# Computed variants of a minibinder against a bacterial CVNH domain

## The starting design and its target

The target was a CVNH domain-containing protein from Rhodobacterales, and the binder was a 90-residue minibinder. All structures and binding outcomes described here were computed; none was measured in a laboratory.

Target sequence: MQRIAMVLFAALAGSAHADGFGFETPSGNIYCNGHLQGGAVVSCSIVVRNGPVARPKPASCAGTWGHSFTVSETGPARMECLGKPPRRVGYTDKAPYGVTGEFGRITCQSERTGFQCRNASGHGFFLSRRKQTLF

Starting binder sequence: MSILEKFEKKLDDDEVYSVTLSNGKEILFAPEVDKEKGEVEVYYSPQKLSDEEVKELAEKVKEYLKEKFGVNLKVKKIDNDKAKIVYELA

Predicted complex (target, then binder):
């Protein structure tokens, strides 16, 4: 099992200021950002996806649904309503396939088959083009 | 090995491609091979393109797949509500 020491490097080198980070899978189809201060949060978006949405679109969402997923250190993961469809961001920090990153009590894994984050409660999300789930 | 099987082997699960429409919009897409139907389904983003935009996209994606992968396709169906274009071998 390979670990990415992303907490220290991202906090020191890649964050847009001391409390944030962003990275993407090698193709850039999945990108993530978040923060560590005040309890870690990781939010990831998938740009090109297919298959059913992981949860029904709520009536309160006038925008784009099915693409954005957020998890905190504990509690269930959730989906986000986006005002516009997500676009590739182009983060310089990558999550290479086969590596694991830790963000506080959240562990994320990057694989050719998909990207997953899981928190201390065992909740999280799995993202691939063909399948997006909350667990 | 069939034409679609050879094409499918060139594809990576995480890989996406792009074209730029004449109005400057960048559209990301990914093909999926349906060997049983003999079809190539292309999913794209952003969603909710106009009818004119998706028609242009369908042609640009066809040209892109021919140039990059050597596969000759023709548009079979456009399902803009699902952000999907279905192709078959030309």
């Amino acid at each position: 099992m390979q670990r990415i020491a992303m907490v220290l490097f991202a906090a020191l080198a890649g964050s847009a200021h001391a409390d944030g980070f962003g990275f993407e899978t090698p193709s850039g189809n999945i990108y993530c950002n978040g923060h560590l201060q005040g309890g870690a949060v990781v939010s990831c978006s998938i740009v090109v996806r297919n298959g059913p949405v992981a949860r029904p679109k709520p009536a309160s969402c006038a925008g784009t649904w099915g693409h954005s997923f957020t998890v905190s250190e504990t509690g269930p993961a959730r989906m986000e309503c986006l005002g516009k469809p997500p676009r590739r961001v182009g983060y310089t920090d990558k999550a290479p396939y086969g590596v694991t990153g830790e963000f506080g009590r959240i562990t994320c894994q990057s694989e050719r088959t998909g990207f997953q984050c899981r928190n201390a409660s065992g909740h999280g999300f799995f993202l691939s083009r063909r399948k997006q789930t909350l667990f | 090995m069939s034409i679609l099987e050879k094409f499918e082997k060139k594809l990576d699960d995480d890989e996406v491609y792009s074209v730029t429409l004449s109005n400057g919009k960048e559209i990301l897409f990914a093909p999926e091979v349906d060997k049983e139907k003999g079809e190539v389904e292309v999913y794209y983003s952003p969603q909710k393109l106009s009818d004119e935009e998706v028609k242009e996209l369908a042609e640009k994606v066809k040209e892109y797949l021919k140039e990059k992968f050597g596969v000759n396709l023709k548009v079979k169906k456009i399902d803009n509500d699902k952000a999907k274009i279905v192709y078959e071998l030309a």

The binder opens with a helix, followed by an acidic loop that includes D13, D14, E15 and V16. Strand 2 carries I27, A30, P31 and E32, strand 3 carries Y43 and Y44, and a second loop spans S45 to K48. The starting design could not be placed on the target with confidence, so the contacts of its individual residues were unknown. It served as the first incumbent, the design against which each variant was compared.

## The two loops and strand 2

The first variant carried two mutations in the second loop, S45->L and Q47->G. Neither original residue had a reliable contact to report. On the matter of this pair, binding was predicted to suffer, and the incumbent stayed. The new residues had no dependable placement either, so the contacts did not explain the loss. The pair exchanged two polar side chains for a greasy one and for none at all, and the effects of the two could not be separated.

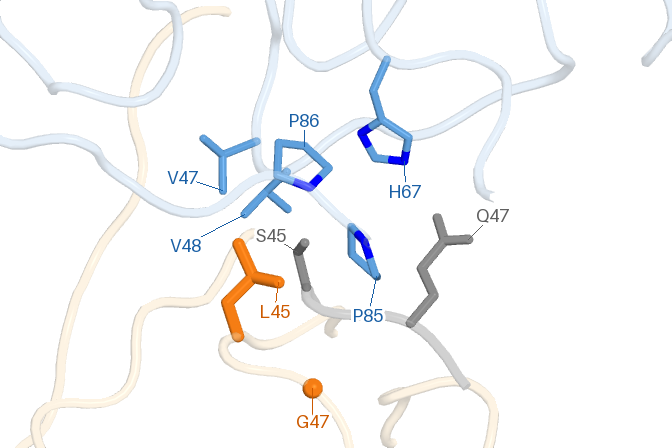
Close-up of S45->L and Q47->G, with the old side chains gray, the new ones orange and target residues V47, V48, H67, P85 and P86 blue. Here and below, any dashes link polar atoms that lie close in one sampled model; a bond that most other predictions lack is treated as absent in the text.

The next variant moved to the acidic loop with D13->F, replacing a small charged residue with a large aromatic one. D13 had no contact that could be read with confidence. Our model suggested that D13->F hindered recognition of the target, so D13 was kept. The pose remained uncertain; loss of the negative charge is a possible reason, not a demonstrated one.

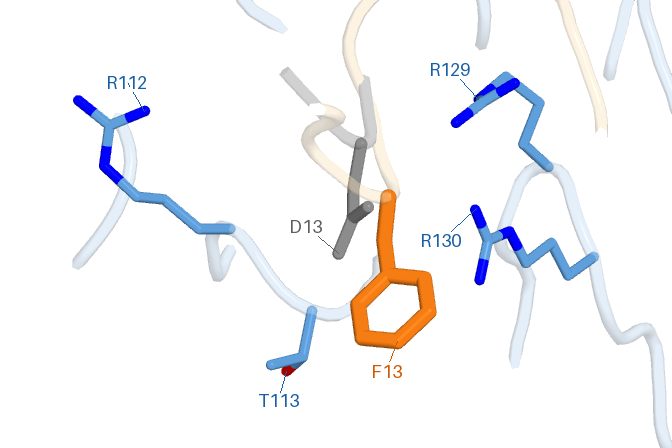
Close-up of D13->F, with target residues R112, T113, R129 and R130 drawn.

In strand 2, P31->R put a long, positively charged side chain where a compact proline had been. P31 had no established contact. The read on P31->R was probably no real difference in predicted affinity, and the mutation was not carried forward. No target residue lay near this position in the model, which would fit the flat result, although the pose was uncertain.

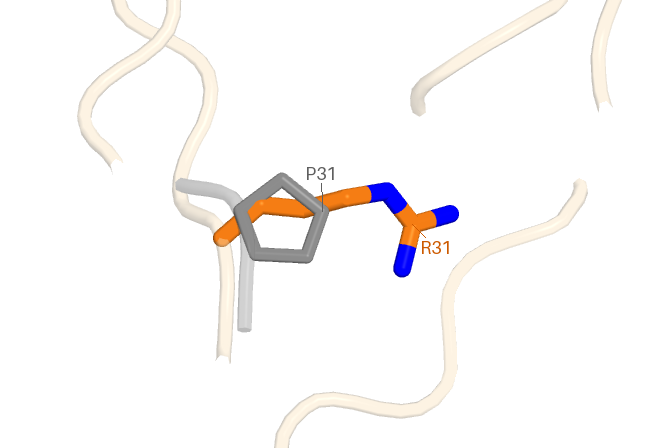
Close-up of P31->R, with the old binder laid onto the new pose and no target residue close enough to be drawn.

I27->V, also in strand 2, was a conservative change from one nonpolar side chain to a slightly smaller one. Again, the old residue had no contact that could be trusted. The I27->V variant looked, by computation, like neither a better nor a worse binder than the incumbent, which was retained. The similar chemistry, with no target residue modelled nearby, probably accounts for this.

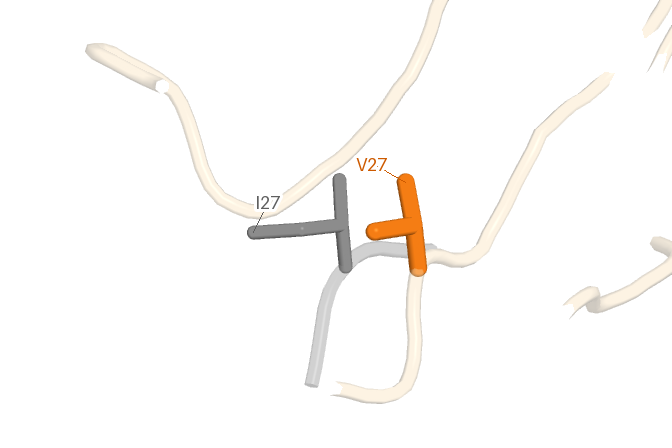
Close-up of I27->V, with no target residue close enough to be drawn.

A double variant returned to the acidic loop with D13->E and D14->K. The first mutation kept the negative charge on a longer side chain; the second reversed the charge. Neither aspartate had a confident contact beforehand. D13->E with D14->K, against the target: predicted unfavorable. Both aspartates stayed. The charge reversal is a plausible cause, but the poses were unclear and the pair did not isolate it.

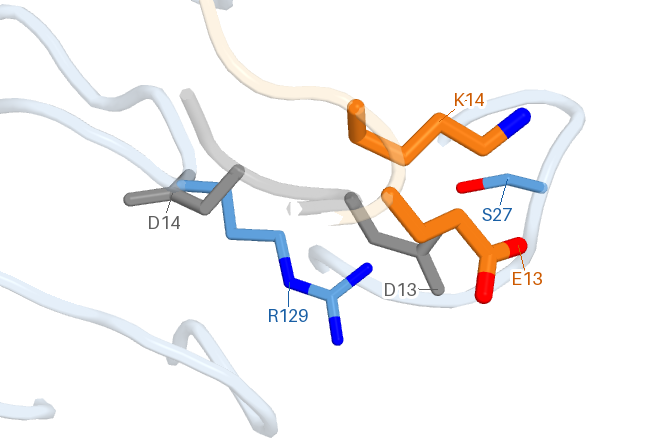
Close-up of D14->K and D13->E, with the old binder laid onto the new pose and target residues S27 and R129 drawn.

In strand 3, Y43->N replaced a large aromatic side chain with a small polar one. What Y43 touched was not known at this stage. On the matter of Y43->N, binding was predicted to be unaffected, and Y43 remained in the incumbent. The new N43 was modelled hydrogen bonding to the target's N50 and resting against it. Two amide side chains can pair well, which may have made up for the lost aromatic surface.

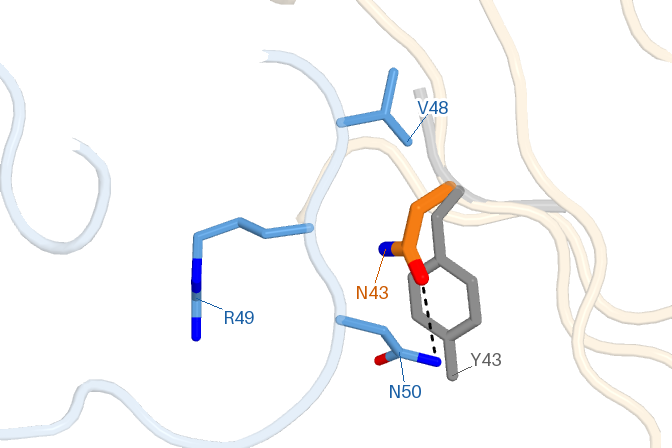
Close-up of Y43->N, with target residues V48, R49 and N50 drawn.

A30->E, in strand 2, introduced a bulkier, negatively charged side chain in place of a small nonpolar one. A30 had no reliable contact on record. Our model suggested that A30->E hindered recognition of the target, and alanine was retained. With neither side chain confidently placed, the contacts gave no explanation; the added bulk may have been poorly tolerated.

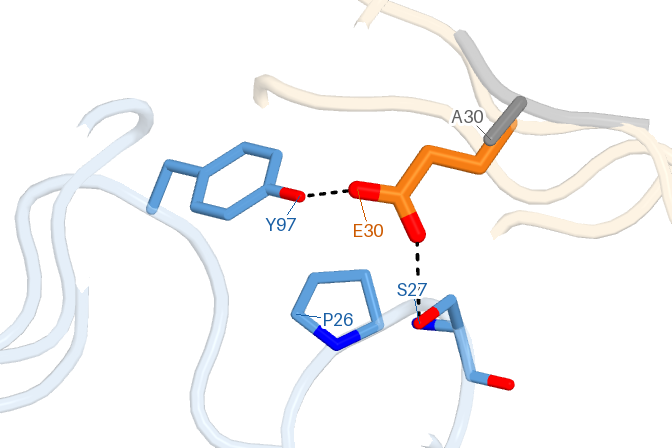
Close-up of A30->E, with the old binder laid onto the new pose and target residues P26, S27 and Y97 drawn.

D14->I tested the acidic loop with a single mutation, from a charged residue to a branched nonpolar one. D14 still had no dependable contact. The read on D14->I was probably a loss in predicted affinity, and D14 was kept. The new residue was not confidently placed, but the loss of negative charge is a reasonable inference.

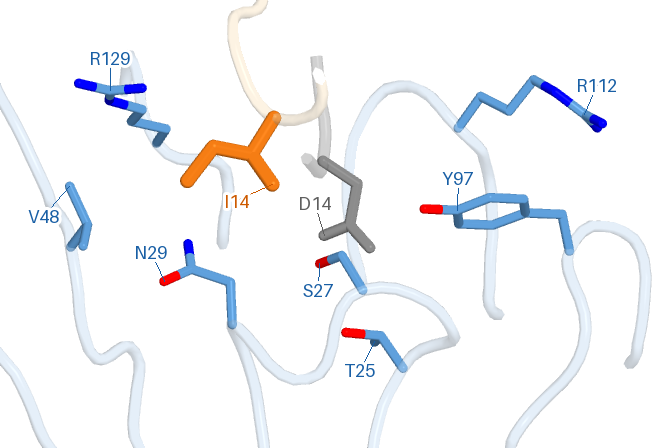
Close-up of D14->I, with target residues T25, S27, N29, V48, Y97, R112 and R129 drawn.

D14->F was then combined with K48->A, which removed a long, positively charged side chain from the second loop. Neither original residue had a contact that could be described. The variant looked, in the model, like a worse binder than the incumbent, and both mutations were dropped. The result agreed with a need for charge at position 14, though K48->A could have contributed and the poses settled nothing.

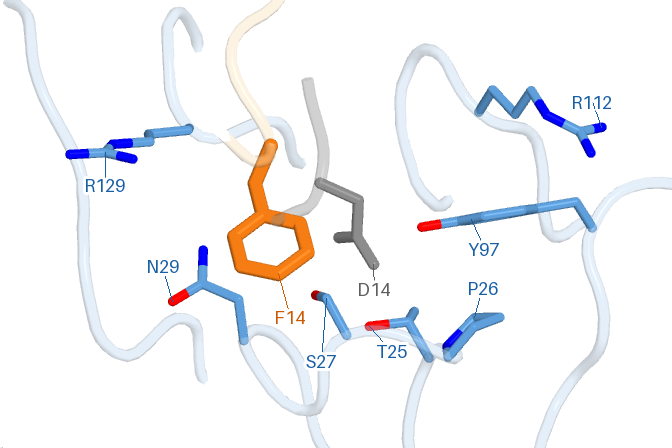
Close-up of D14->F, with target residues T25, P26, S27, N29, Y97, R112 and R129 drawn.

## The second loop and E32

Q47->E left the side chain's length almost unchanged but gave it a negative charge. Q47 had no confident contact in the incumbent. Q47->E, against the target: strongly favorable, by prediction. The variant became the new incumbent, carrying E47 forward. E47 was modelled in a salt bridge with the target's R87. That attraction between opposite charges probably helped, but one contact may not account for so large a change.

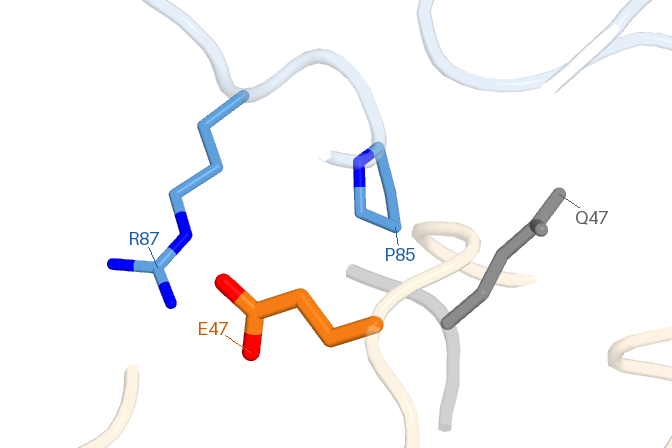
Close-up of Q47->E, with the old binder laid onto the new pose and target residues P85 and R87 drawn.

With this incumbent, more contacts could be read. In strand 2, E32 formed salt bridges with the target's R129 and R130 and lay against R130. E32->K reversed its charge. On the matter of E32->K, binding was predicted to suffer severely, and E32 stayed. K32 rested against N50 instead, with no salt bridge to either arginine. Like charges repel, which probably explains much of the loss.

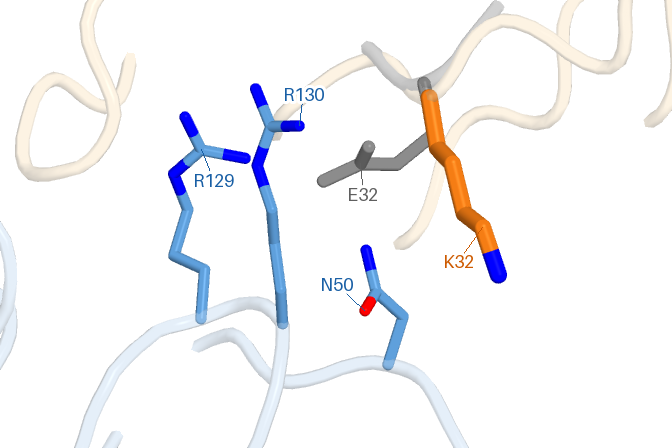
Close-up of E32->K, with target residues N50, R129 and R130 drawn.

The following variant joined E32->R to E47->M. It replaced the glutamate facing R129 and R130 with a positive residue, and the one paired with R87 with an uncharged, nonpolar residue. Our model suggested that the pair strongly hindered recognition of the target, so both glutamates were retained. Neither new side chain was confidently placed. Loss of the acidic partners is the likely reason, but the shares of the two mutations remained unknown.

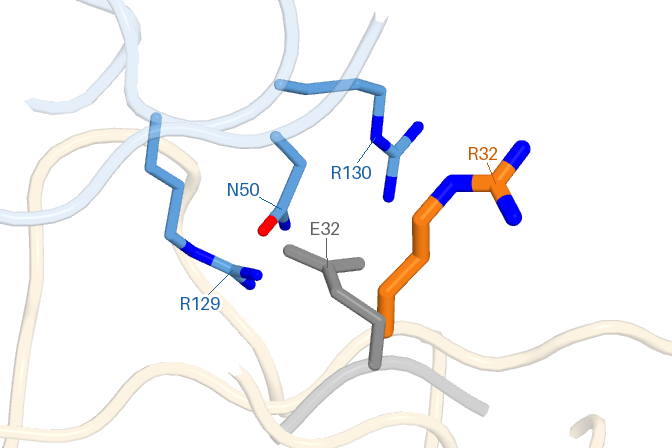
Close-up of E32->R, with target residues N50, R129 and R130 drawn.

P46->Q exchanged a compact nonpolar loop residue for a longer polar one. P46 had nestled against the target's V47, H67, P85 and P86. The read on P46->Q was probably a loss in predicted affinity, and proline was kept. Q46 gained a hydrogen bond to H67 but kept packing only against P85. Elsewhere, E32 gained a hydrogen bond to N50, D14's side chain lost one to the backbone of S27, and V16 shifted its packing from V48 to S27. The reduced nonpolar contact at position 46 probably outweighed the new hydrogen bonds.

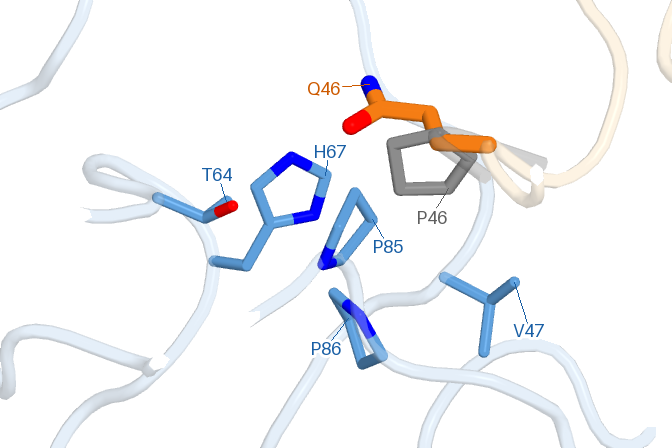
Close-up of P46->Q, with target residues V47, T64, H67, P85 and P86 drawn.

## Strand 3 and the loop edges

Y44->R changed an aromatic residue in strand 3 to a long, positively charged one. Y44 had made only slight contact with the target's V48. The Y44->R variant looked, by prediction, like a better binder than the incumbent and replaced it, carrying R44 forward alongside E47. R44 touched V48 just as lightly. E32 gained a hydrogen bond to N50, while D14's side chain lost its bond to the backbone of S27. These modest exchanges did not clearly explain the gain.

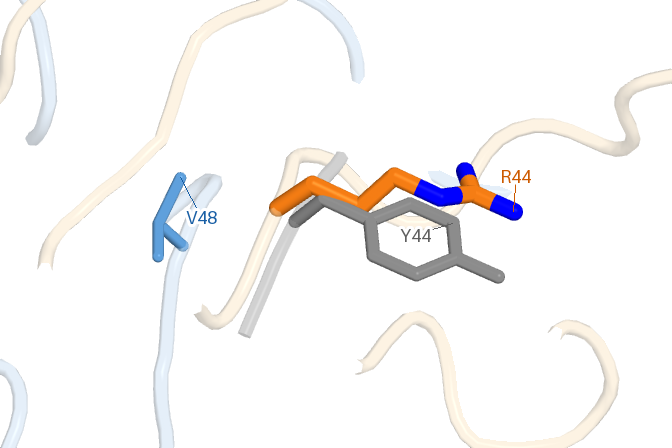
Close-up of Y44->R, with target residue V48 drawn.

V16->H and E32->W were introduced together. V16, in the acidic loop, had packed against the target's S27, N29 and V48. E32 had bonded to and packed against N50 while holding salt bridges to R129 and R130. V16->H with E32->W, against the target: strongly unfavorable, as modelled. Both original residues stayed. Neither replacement had a confident placement. Tryptophan cannot supply glutamate's negative charge, a probable factor, but the effect of V16->H could not be separated.

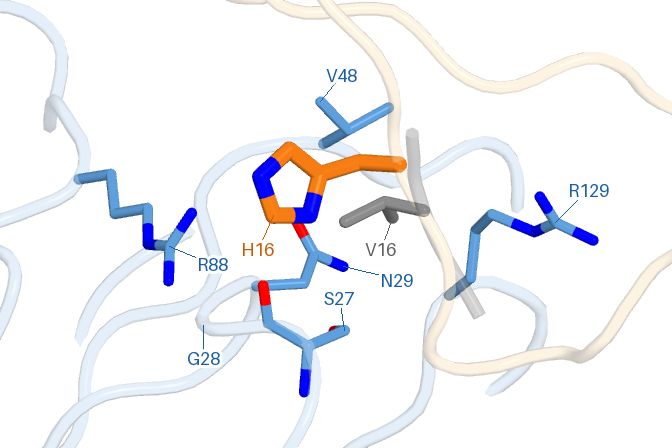
Close-up of V16->H, with target residues S27, G28, N29, V48, R88 and R129 drawn.

E47->Q removed the charge at position 47 while nearly preserving its size. E47 had packed against R87 and formed a salt bridge with it. On the matter of E47->Q, binding was predicted to be unaffected, and E47 remained in the incumbent. Q47 kept the packing but lost the salt bridge. In this background, which included R44, the packing may have been enough; the charge had not proved essential.

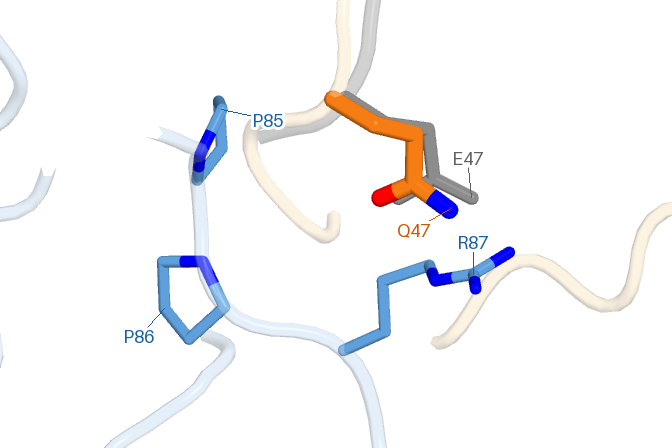
Close-up of E47->Q, with target residues P85, P86 and R87 drawn.

I3->P, in helix 1, was paired with E15->P in the acidic loop. I3 had no lasting contact with the target, while E15 only grazed S27 and R129. Our model suggested that the pair enhanced recognition of the target, and both mutations were carried forward. P3 still made no steady contact, whereas P15 packed against R129. Nearby, D14 gained a salt bridge with R129 and D13 packed against R112. In exchange, salt bridges from D12 to R112 and from D13 to R130 were lost, as was a hydrogen bond from D14's backbone to S27. The new packing at P15 may have helped, but the pair did not isolate its effect.

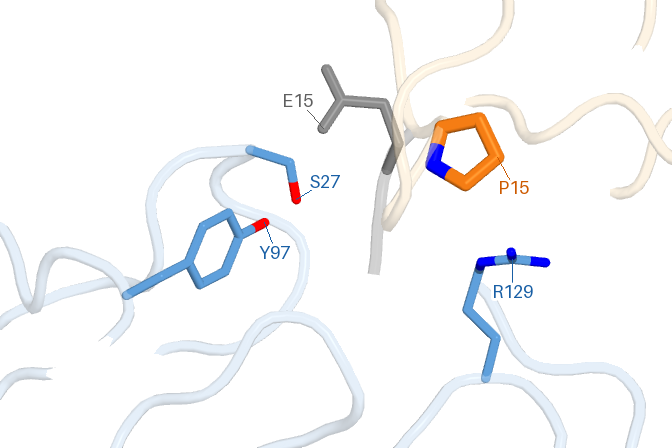
Close-up of E15->P, with target residues S27, Y97 and R129 drawn.

## The best design and what the target wants

The best design was this last incumbent, carrying I3->P, E15->P, Y44->R and Q47->E. It was predicted to bind far better than the starting design, and its interface was modelled with confidence.

Final binder sequence: MSPLEKFEKKLDDDPVYSVTLSNGKEILFAPEVDKEKGEVEVYRSPEKLSDEEVKELAEKVKEYLKEKFGVNLKVKKIDNDKAKIVYELA

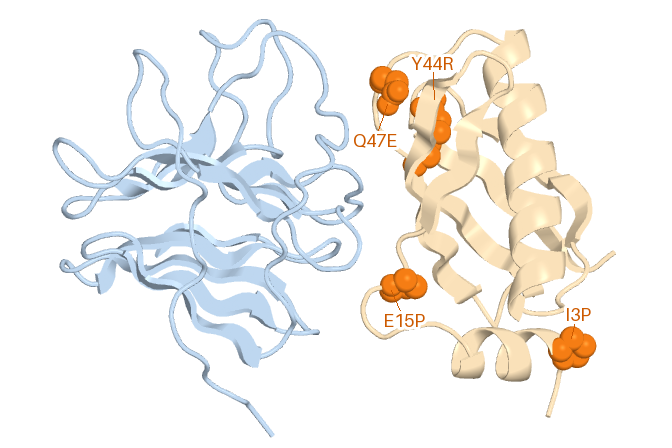
The whole final complex, with the target pale blue, the binder pale orange and the side chains that differ from the start shown as orange spheres.

The target presents a strongly basic surface, and the predictions favor acidic side chains at selected binder positions. E32 is the clearest: it meets R129, R130 and N50, and its reversal to lysine alone was predicted to be severely harmful. Arginine and tryptophan also coincided with large losses there, though each came with a second mutation. D14 bonds to S27 and pairs with R129; every replacement tried was predicted to be worse, with isoleucine tested alone. D13 is also best kept, since phenylalanine was unfavorable. E26 adds a modelled salt bridge with R88 but was never varied.

Position 47 calls for more caution. Glutamate brought a large predicted gain in the starting background, yet glutamine served about equally well once R44 was present. A side chain that can pack against R87 seems useful; a charge there may depend on its surroundings.

Nonpolar contacts complete the interface. The predictions favor proline at 46, against V47, H67, P85 and P86, and a small alanine at 30, which packs against R129 in the final model. Glutamate at 30 was unfavorable, so acid does not help everywhere. V16 packs against S27 and N29, and L28 against V47 and R88, but neither was tested alone. Y43 touches N50, where asparagine appeared equally acceptable.

The advice, then, is to keep acids facing the arginines, preserve the compact nonpolar contacts between them, and avoid positive charge at position 32. The gain with R44 shows that positive charge need not be excluded everywhere, although its cause is unclear. The benefit of P3 and P15 should be credited only to the pair.